# Side-chain substitutions in a nanobody modelled against dynein light chain

The binding site on this fungal (Leotiomyceta) dynein light chain posed a mixed chemical problem. Hydrophobic side chains on its β-strands lay between a helix carrying charged residues and loops rich in polar groups, so a binder had to cover a nonpolar surface while accommodating the charges around it. All structures and outcomes described here were computational predictions, and none came from a laboratory measurement.

Target sequence: MASEKSDTHKQEAQIKSADMSEEMQQEAIEVATMAMEQFTIEKDIAQYIKKEFDSRKGATWHCIVGRNFGSFVTHETKHFIYFYLGHCAILLFKTQ

Starting nanobody (VHH) sequence: EVQLVESGGGLVQAGGSLRLSCVASGITLEGNLLAWYRQPPGNERDWVATIVLSLLFYADSVKGRFTVSRDNAKNTLYLQMNSLEPEDTATYYCWDQQEDIWGQGTLVTVSS

Predicted starting complex, target first:
Amino acid sequence: MASEKSDTHKQEAQIKSADMSEEMQQEAIEVATMAMEQFTIEKDIAQYIKKEFDSRKGATWHCIVGRNFGSFVTHETKHFIYFYLGHCAILLFKTQ
Amino acid sequence: EVQLVESGGGLVQAGGSLRLSCVASGITLEGNLLAWYRQPPGNERDWVATIVLSLLFYADSVKGRFTVSRDNAKNTLYLQMNSLEPEDTATYYCWDQQEDIWGQGTLVTVSS
């Protein structure tokens, strides 16, 4: 049974692809949720997530937030997650 | 001092093409996530395209028409815009995620 009044306020993440631990995947979703509670502009959401992961996990993380991405090649990335949260498509990954 | 400077905007008829440039000084662009955003008149800044490493990402609205690229030797980010539509009218900004800096923007006006 779904909660009707929380659908627009708390949105479930839909993980499309990931190469990181389940714990880290959950952390990414939680940080993205916090970002979307504070910001509506895609760049600000992306910057918040990137900076938070740099702080918690060490540099260097990259974050892209948009409405929809096509497929992408993941062989050049480390510790990545691609997920939807609300209307945002979020890609977060680490490089050297 | 770190700066990004966009150029190449202007007035163009629908169906036309423009190439935007974003020249960086005080920072090396190689290795950074670089993006183009645009702000249509009276609207919020919307994501357009991103390049990081060899990965390219595009908003659905520009896919197939716009190409983002980087020339590391010239420390310059480009946006090639083809098949322009009036809906592409906006001020276009480049952004470097690592430094969290924007350029001043370059205005693109597409007339019908």
């Amino acid at each position: 049974m779904a909660s009707e009044k929380s659908d627009t306020h708390k949105q479930e993440a839909q993980i499309k692809s990931a190469d990181m631990s389940e714990e880290m995947q959950q952390e990414a979703i939680e940080v993205a949720t916090m970002a979307m509670e504070q910001f509506t502009i895609e760049k600000d959401i992306a910057q918040y997530i990137k900076k938070e992961f740099d702080s918690r996990k060490g540099a260097t993380w990259h974050c892209i937030v948009g409405r929809n991405f096509g497929s992408f090649v993941t062989h050049e990335t480390k510790h990545f997650i691609y997920f939807y949260l609300g209307h945002c498509a979020i890609l977060l990954f680490k490089t050297q | 001092e770190v700066q990004l400077v966009e150029s190449g905007g202007g007035l163009v008829q629908a169906g036309g093409s423009l190439r935007l440039s974003c020249v960086a000084s005080g920072i090396t662009l190689e290795g950074n996530l670089l993006a183009w955003y645009r702000q249509p008149p009276g609207n919020e800044r919307d994501w357009v395209a991103t390049i990081v490493l060899s990965l390219l990402f595009y908003a659905d609205s520009v896919k197939g028409r716009f190409t983002v690229s980087r020339d590391n030797a010239k420390n310059t980010l480009y946006l090639q815009m083809n098949s322009l539509e009036p809906e592409d009218t906006a001020t276009y900004y480049c952004w470097d995620q690592q430094e969290d800096i924007w350029g001043q923007g370059t205005l693109v006006t597409v007339s019908s």

Residues were numbered sequentially along each chain, without an antibody numbering scheme. Every substitution was in the nanobody. Each mutant was made from and compared with the current lead, initially the starting sequence.

## 1. Positions 55 and 57

Leu55→Tyr + Phe57→Asp, both in CDR2, sharply reduced predicted binding. Leu55 had packed against target Val73, and Phe57 against target Ile64, Phe72 and Leu91. The mutant could not be placed with confidence. A carboxylate would be costly to bury among those hydrophobic residues, although the two substitutions could not be judged separately.

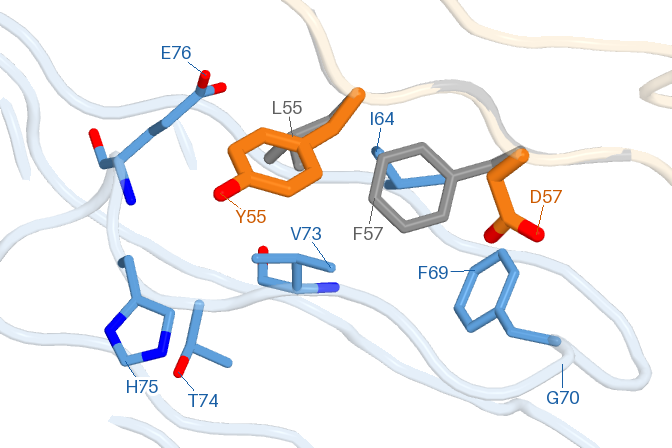
Leu55→Tyr + Phe57→Asp overlaid on the earlier pose near target Ile64, Phe69 and Val73, with old side chains gray, new ones orange and target residues blue. The close-ups each come from a single predicted structure, whose polar contacts are dashed; the discussion ignores those that don't recur across predictions.

## 2. Position 54

Predicted affinity fell with Ser54→Tyr in CDR2. The serine had hydrogen-bonded to target Glu76 through both its backbone and its side chain, and no reliable pose emerged with tyrosine. Tyrosine also carries a hydroxyl, but probably held it too far from the backbone to serve the same partner.

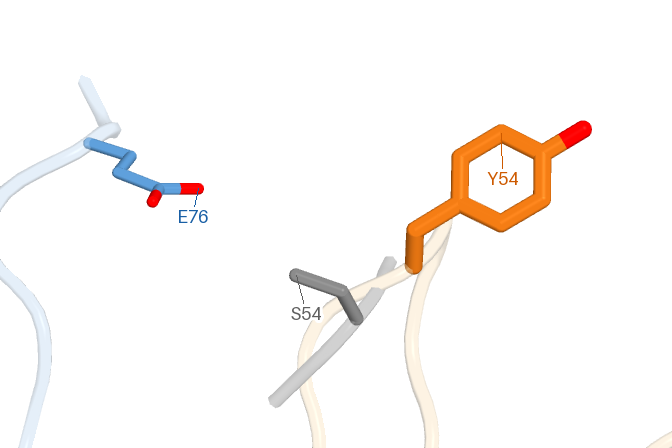
Ser54→Tyr beside target Glu76.

## 3. Position 100

Asp100→Ser in CDR3 was computed to be unfavorable. The aspartate had formed a salt bridge with Lys43 and packed against Gln47, both on the target helix. The mutant's binding mode was uncertain, but a neutral serine could not have preserved the charge pairing, which may explain the loss.

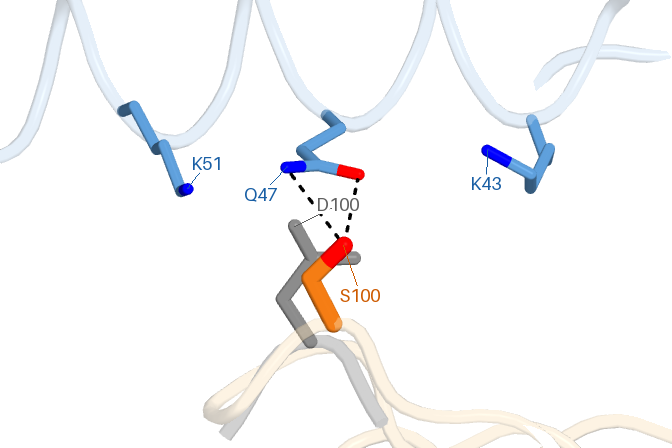
Asp100→Ser with target Lys43, Gln47 and Lys51.

## 4. Positions 33 and 50

Leu33→Met + Thr50→Ser improved predicted binding, and this mutant became the current lead. Met33 in CDR1 packed against target His62 and Ile64, as leucine had, while Ser50 in CDR2 retained the contact with Ile64. The unchanged partners did not explain the gain. Both new side chains were unbranched and may have fitted the strand more easily, but this comparison could not apportion the credit.

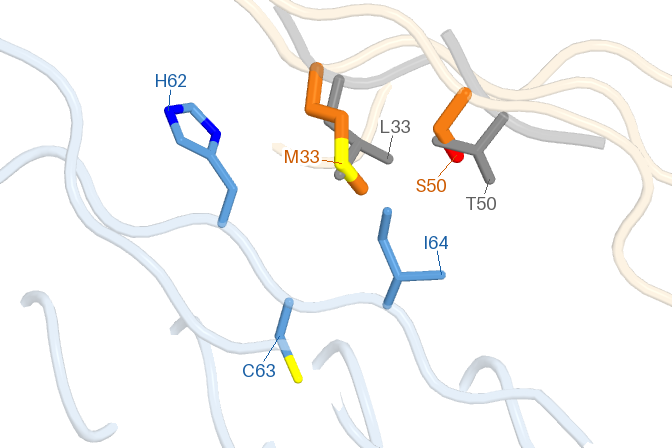
Leu33→Met + Thr50→Ser with target His62, Cys63 and Ile64.

## 5. Positions 33 and 57

A large fall in predicted affinity followed Met33→Thr + Phe57→Val. In the current lead, Met33 lay against target His62 and Ile64, and Phe57 against target Ile64, Phe72, Leu91 and Phe93. The mutant gave no dependable pose. Both replacements were shorter and β-branched, so either might have left this surface poorly covered.

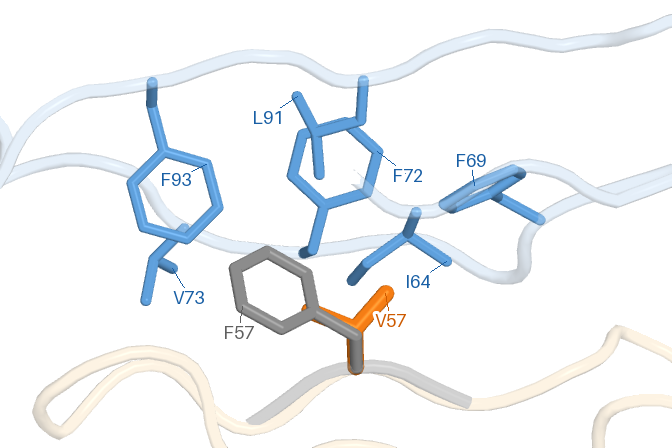
Phe57→Val overlaid on the earlier pose near target Ile64, Phe72, Leu91 and Phe93.

## 6. Positions 97 and 98

Gln97→Leu + Gln98→Val in CDR3 was expected to reduce affinity greatly. Gln97 had packed against target Lys50 and made hydrogen bonds from its backbone to target Gln47 and from its side chain to the backbone of target Cys63. Gln98 had hydrogen-bonded to Lys50. The mutant's placement was unresolved, though neither aliphatic side chain could have replaced an amide's hydrogen bonds.

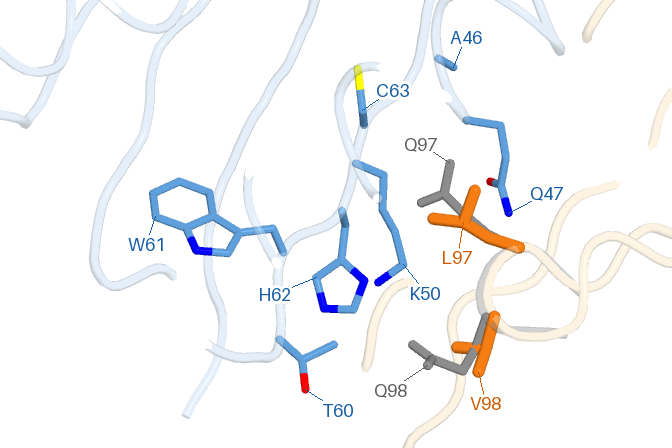
Gln97→Leu + Gln98→Val overlaid on the earlier pose near target Gln47, Lys50 and Cys63.

## 7. Position 54

With Ser54→Gly, predicted binding was greatly reduced. The serine's hydrogen bond to target Glu76 was no longer possible, and the complex could not be modelled confidently. Glycine may also have loosened CDR2. Together with the tyrosine mutant, this suggested that the position needed a hydroxyl close to the backbone.

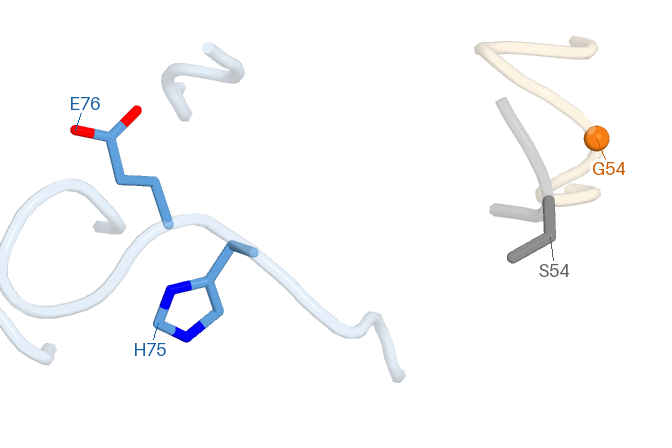
Ser54→Gly with target His75 and Glu76.

## 8. Position 97

Gln97→Tyr was computed to be strongly unfavorable. Glutamine had contacted target Gln47 and Lys50 and hydrogen-bonded to the backbone of target Cys63, whereas tyrosine yielded no trustworthy pose. Like the earlier leucine, it lacked the flexible amide that appeared suited to the strand's exposed backbone.

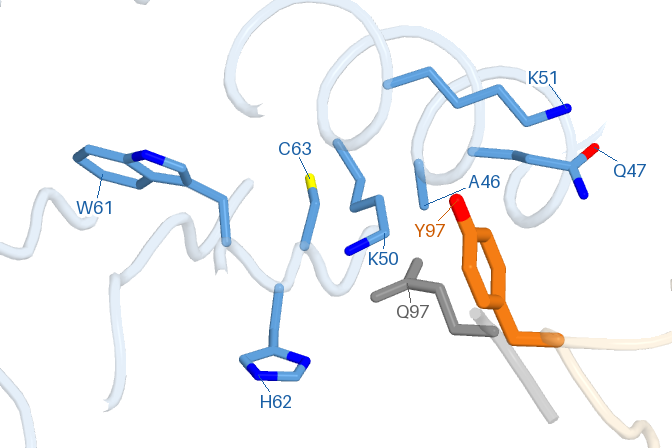
Gln97→Tyr with target Gln47, Lys50 and Cys63.

## 9. Position 52

Predicted affinity dropped steeply with Val52→Ala in CDR2. Valine had packed against the rings of target His62 and Phe93. The mutant's orientation remained uncertain, but a lone methyl group was probably too small to bridge them.

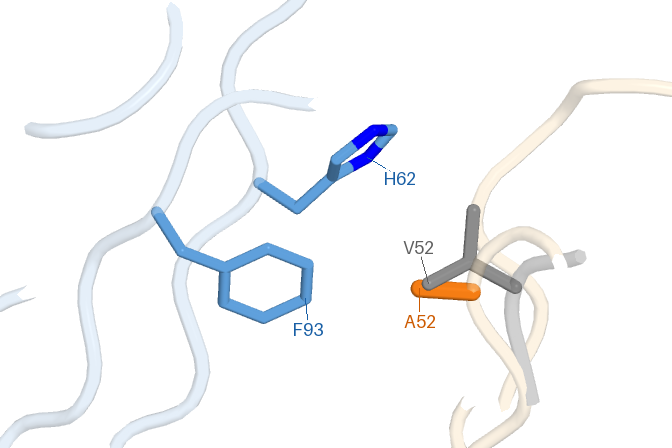
Val52→Ala overlaid on the earlier pose beside target His62 and Phe93.

## 10. Position 57

Phe57→Leu reduced predicted binding. Leucine still touched target Ile64 and Phe72 and added Phe69, while nanobody Leu55 also reached Phe72. However, position 57 lost its contacts with target Leu91 and Phe93. Hydrophobicity alone thus seemed insufficient, and the reach of the phenyl ring probably mattered.

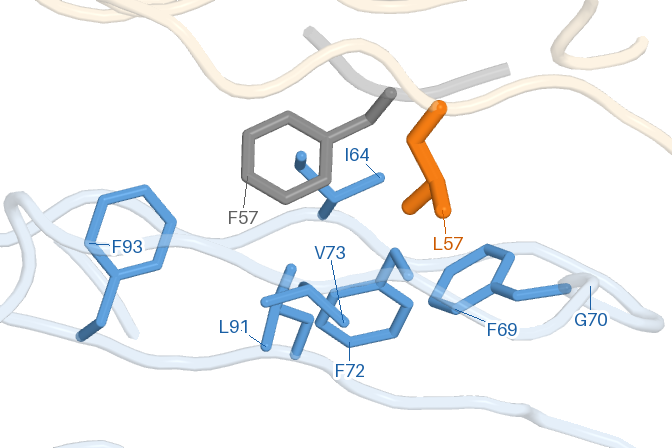
Phe57→Leu among target Ile64, Phe69, Phe72, Leu91 and Phe93.

## 11. Position 59

Predicted affinity rose markedly with Ala59→Tyr in CDR2, making this mutant the current lead. Alanine had only grazed target Asn68 and Gly70. Tyrosine packed against target Arg67 and Asn68 and hydrogen-bonded to Arg67, so a large ring with a polar tip apparently suited this loop.

Nearby, nanobody Leu53 gained packing against target Glu76, and nanobody Ser54 a hydrogen bond to target His75. Nanobody Asp60 stopped packing against Asn68 and exchanged their backbone-to-backbone hydrogen bond for a different backbone hydrogen bond.

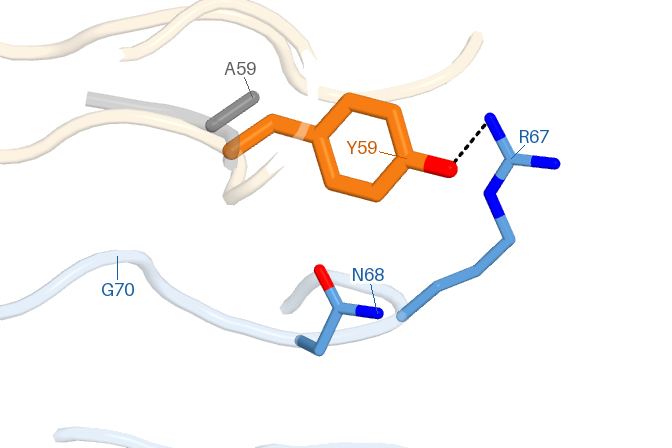
Ala59→Tyr with target Arg67, Asn68 and Gly70.

## 12. Positions 57 and 100

Phe57→Tyr + Asp100→Thr was expected to lower affinity substantially. Phe57 had occupied the target's Ile64, Phe72, Leu91 and Phe93 cluster, and Asp100 had paired with target Lys43. No confident arrangement was found for the mutant. Burying a hydroxyl or removing the charge could each have been responsible, the latter in keeping with Asp100→Ser.

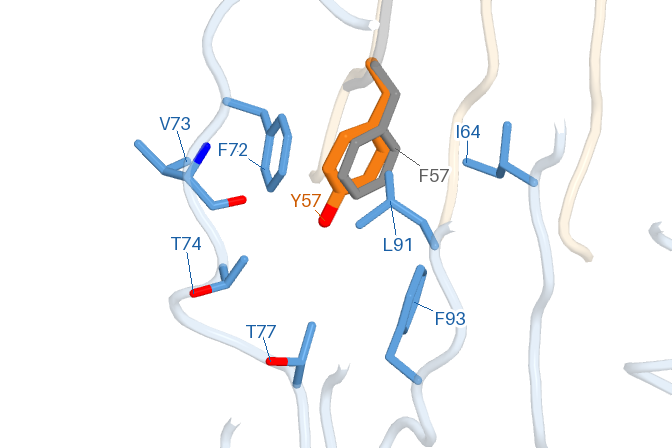
Phe57→Tyr overlaid on the earlier pose near target Ile64, Phe72, Leu91 and Phe93.

## 13. Positions 52 and 57

Val52→His + Phe57→Ile left predicted binding much reduced. Both original residues had packed against target Phe93, with Val52 also touching target His62 and Phe57 covering the rest of the hydrophobic cluster. The mutant lacked a reliable pose. Histidine may have been too bulky or polar, and isoleucine, like leucine, too short, but their effects were not separated.

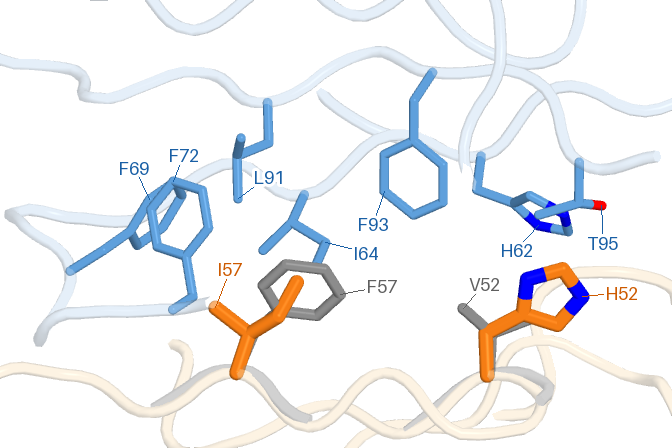
Val52→His + Phe57→Ile overlaid on the earlier pose near target His62, Ile64, Phe72 and Phe93.

## 14. Positions 54 and 98

Ser54→Gly + Gln98→Phe was computed to be highly unfavorable. It removed side chains that had hydrogen-bonded to target His75 and Glu76 (Ser54) and to target Lys50 (Gln98), and its binding mode was undetermined. Because Ser54→Gly alone had already caused a large predicted loss, little could be concluded about position 98.

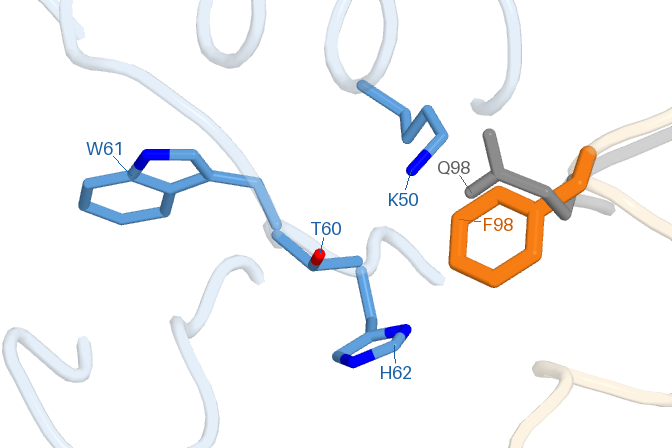
Gln98→Phe overlaid on the earlier pose near target Lys50, Trp61 and His62.

## 15. Position 95

Trp95→Asp in CDR3 was expected to enhance affinity, and it was carried forward into the current lead. Tryptophan had packed against target Lys43 and Gln47. Aspartate gave up Gln47 but kept the Lys43 contact and added a salt bridge to it, suggesting that charge pairing was worth more here than bulk.

Elsewhere, nanobody Met33 reached target Phe93 and nanobody Lys63 reached target Ser71. The gain came despite nanobody Asp100 moving near the like-charged target Asp44, and despite nanobody Leu53, Ser54 and Leu55 losing contacts with target Glu76, His75 and Thr74, respectively.

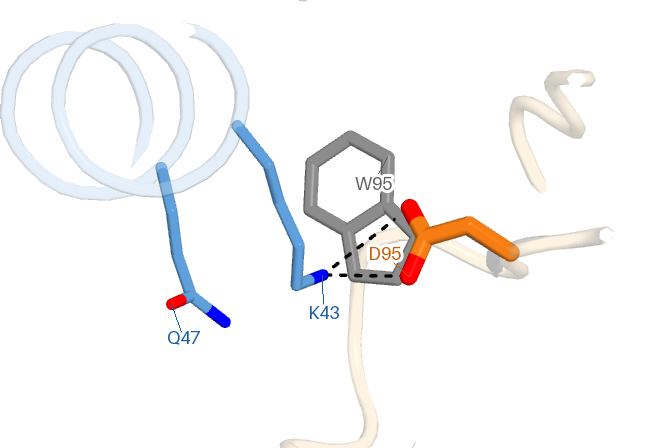
Trp95→Asp with target Lys43 and Gln47.

## 16. Position 59

Predicted affinity fell sharply with Tyr59→Val. Valine only brushed target Asn68 and Phe69, forfeiting tyrosine's packing and hydrogen bond with target Arg67. Nanobody Tyr58 also lost its backbone hydrogen bond to target Gly70, and new packing by nanobody Asp60 against Asn68 and Phe69 did not compensate. Like alanine, valine seemed too short to engage the arginine.

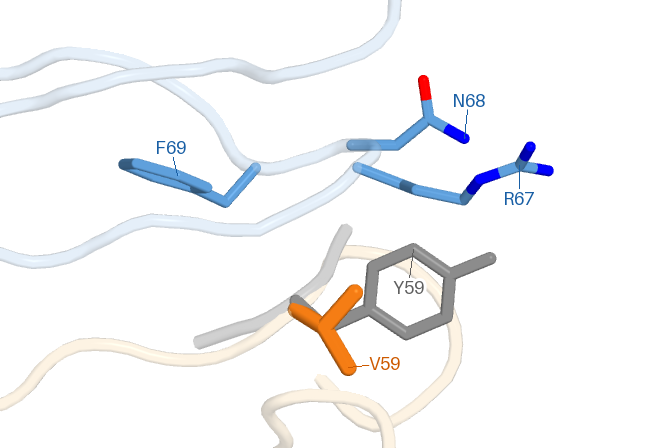
Tyr59→Val with target Arg67, Asn68 and Phe69.

## 17. Positions 54 and 58

Ser54→Gly + Tyr58→Gly in CDR2 greatly reduced predicted binding. Ser54 had hydrogen-bonded to target Glu76, while Tyr58 had made a backbone-to-backbone hydrogen bond with target Gly70. The mutant could not be positioned reliably. Glycine could in principle keep that backbone bond, and the substitution at position 54 may have sufficed to cause the loss.

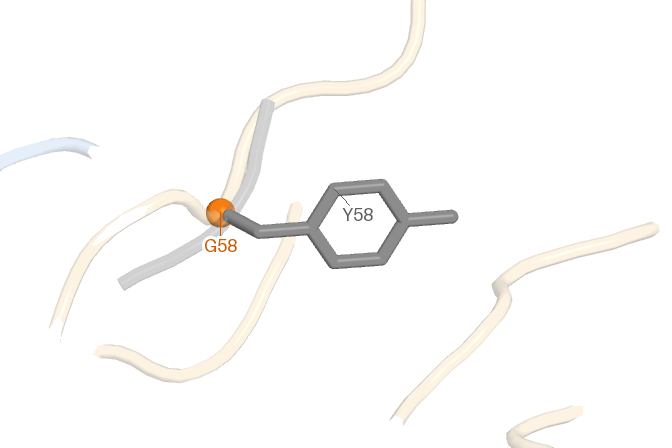
Tyr58→Gly overlaid on the earlier pose, with no target residue close enough to be drawn.

## 18. Position 58

Tyr58→Pro was computed to be very unfavorable. Tyr58 had bonded to target Gly70 through the main chain, and the mutant produced no credible pose. Proline lacks an amide hydrogen and restricts backbone geometry, either of which could have disrupted this pairing.

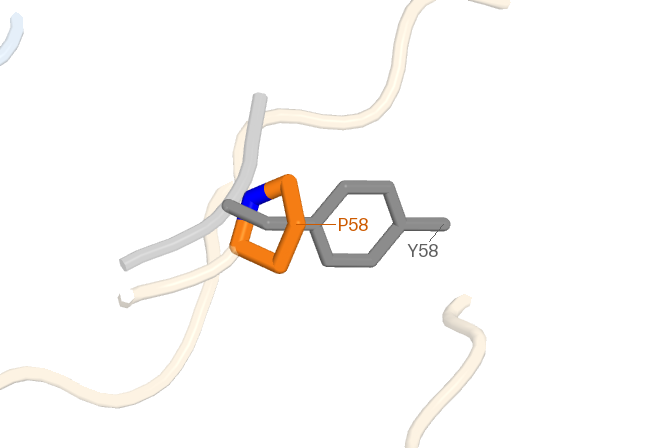
Ser54-distal substitution Tyr58→Pro, with no target residue close enough to be drawn.

## 19. Position 50

Ser50→Thr, which restored the starting residue, caused a large fall in predicted affinity. Both residues packed against target Ile64. With threonine, however, nanobody Met33 and Val52 lost contact with target Phe93, and nanobody Gln97 lost its hydrogen bond to the backbone of target Cys63. The extra methyl group may have held neighboring residues away from the strands. This supported a role for Ser50 in the gain of mutant 4, although the background had since changed.

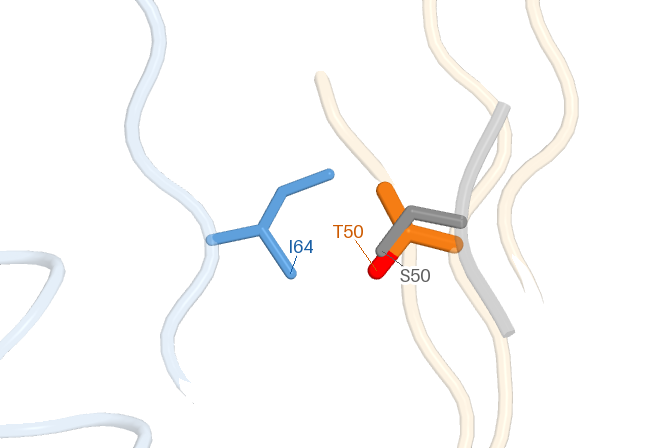
Ser50→Thr beside target Ile64.

## The resulting design

Mutant 15 was the best design overall, carrying Leu33→Met + Thr50→Ser + Ala59→Tyr + Trp95→Asp. Its interface was modelled with confidence, and its predicted binding was greatly improved over that of the starting nanobody.

Final sequence: EVQLVESGGGLVQAGGSLRLSCVASGITLEGNMLAWYRQPPGNERDWVASIVLSLLFYYDSVKGRFTVSRDNAKNTLYLQMNSLEPEDTATYYCDDQQEDIWGQGTLVTVSS

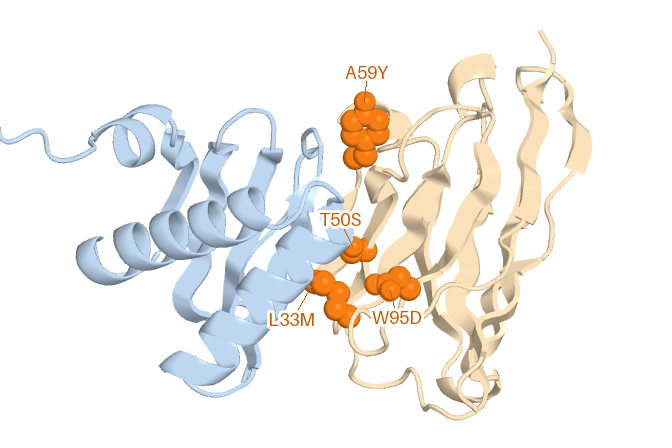
The whole final complex, with the target pale blue, the nanobody pale orange and side chains differing from the start shown as orange spheres.

## What the predictions favored at this site

On the target's strands and adjoining loop, the predictions favored closely fitted packing. Nanobody Phe57 covered target Ile64, Phe72, Leu91 and Phe93, Val52 bridged target His62 and Phe93, and a small serine at position 50 appeared to let its neighbors settle. Nanobody Met33 and the unvaried framework Trp47 also packed here, although methionine's contribution was never isolated.

Around this core, the predictions favored polar groups with suitable reach: nanobody Ser54 for target Glu76, Tyr59 for target Arg67, Gln97 for the backbone of target Cys63, and Asp95 for target Lys43. Nanobody Asp100 was preferred to serine while it paired with Lys43, but that salt bridge was absent from the final model.

The changes to avoid, on these predictions, were shrinking the side chains at nanobody positions 52, 57 or 59, adding a β-branch at 50, placing glycine or tyrosine at 54, replacing the amide at 97 with a bulky ring, and introducing proline at 58, where the backbone paired with target Gly70.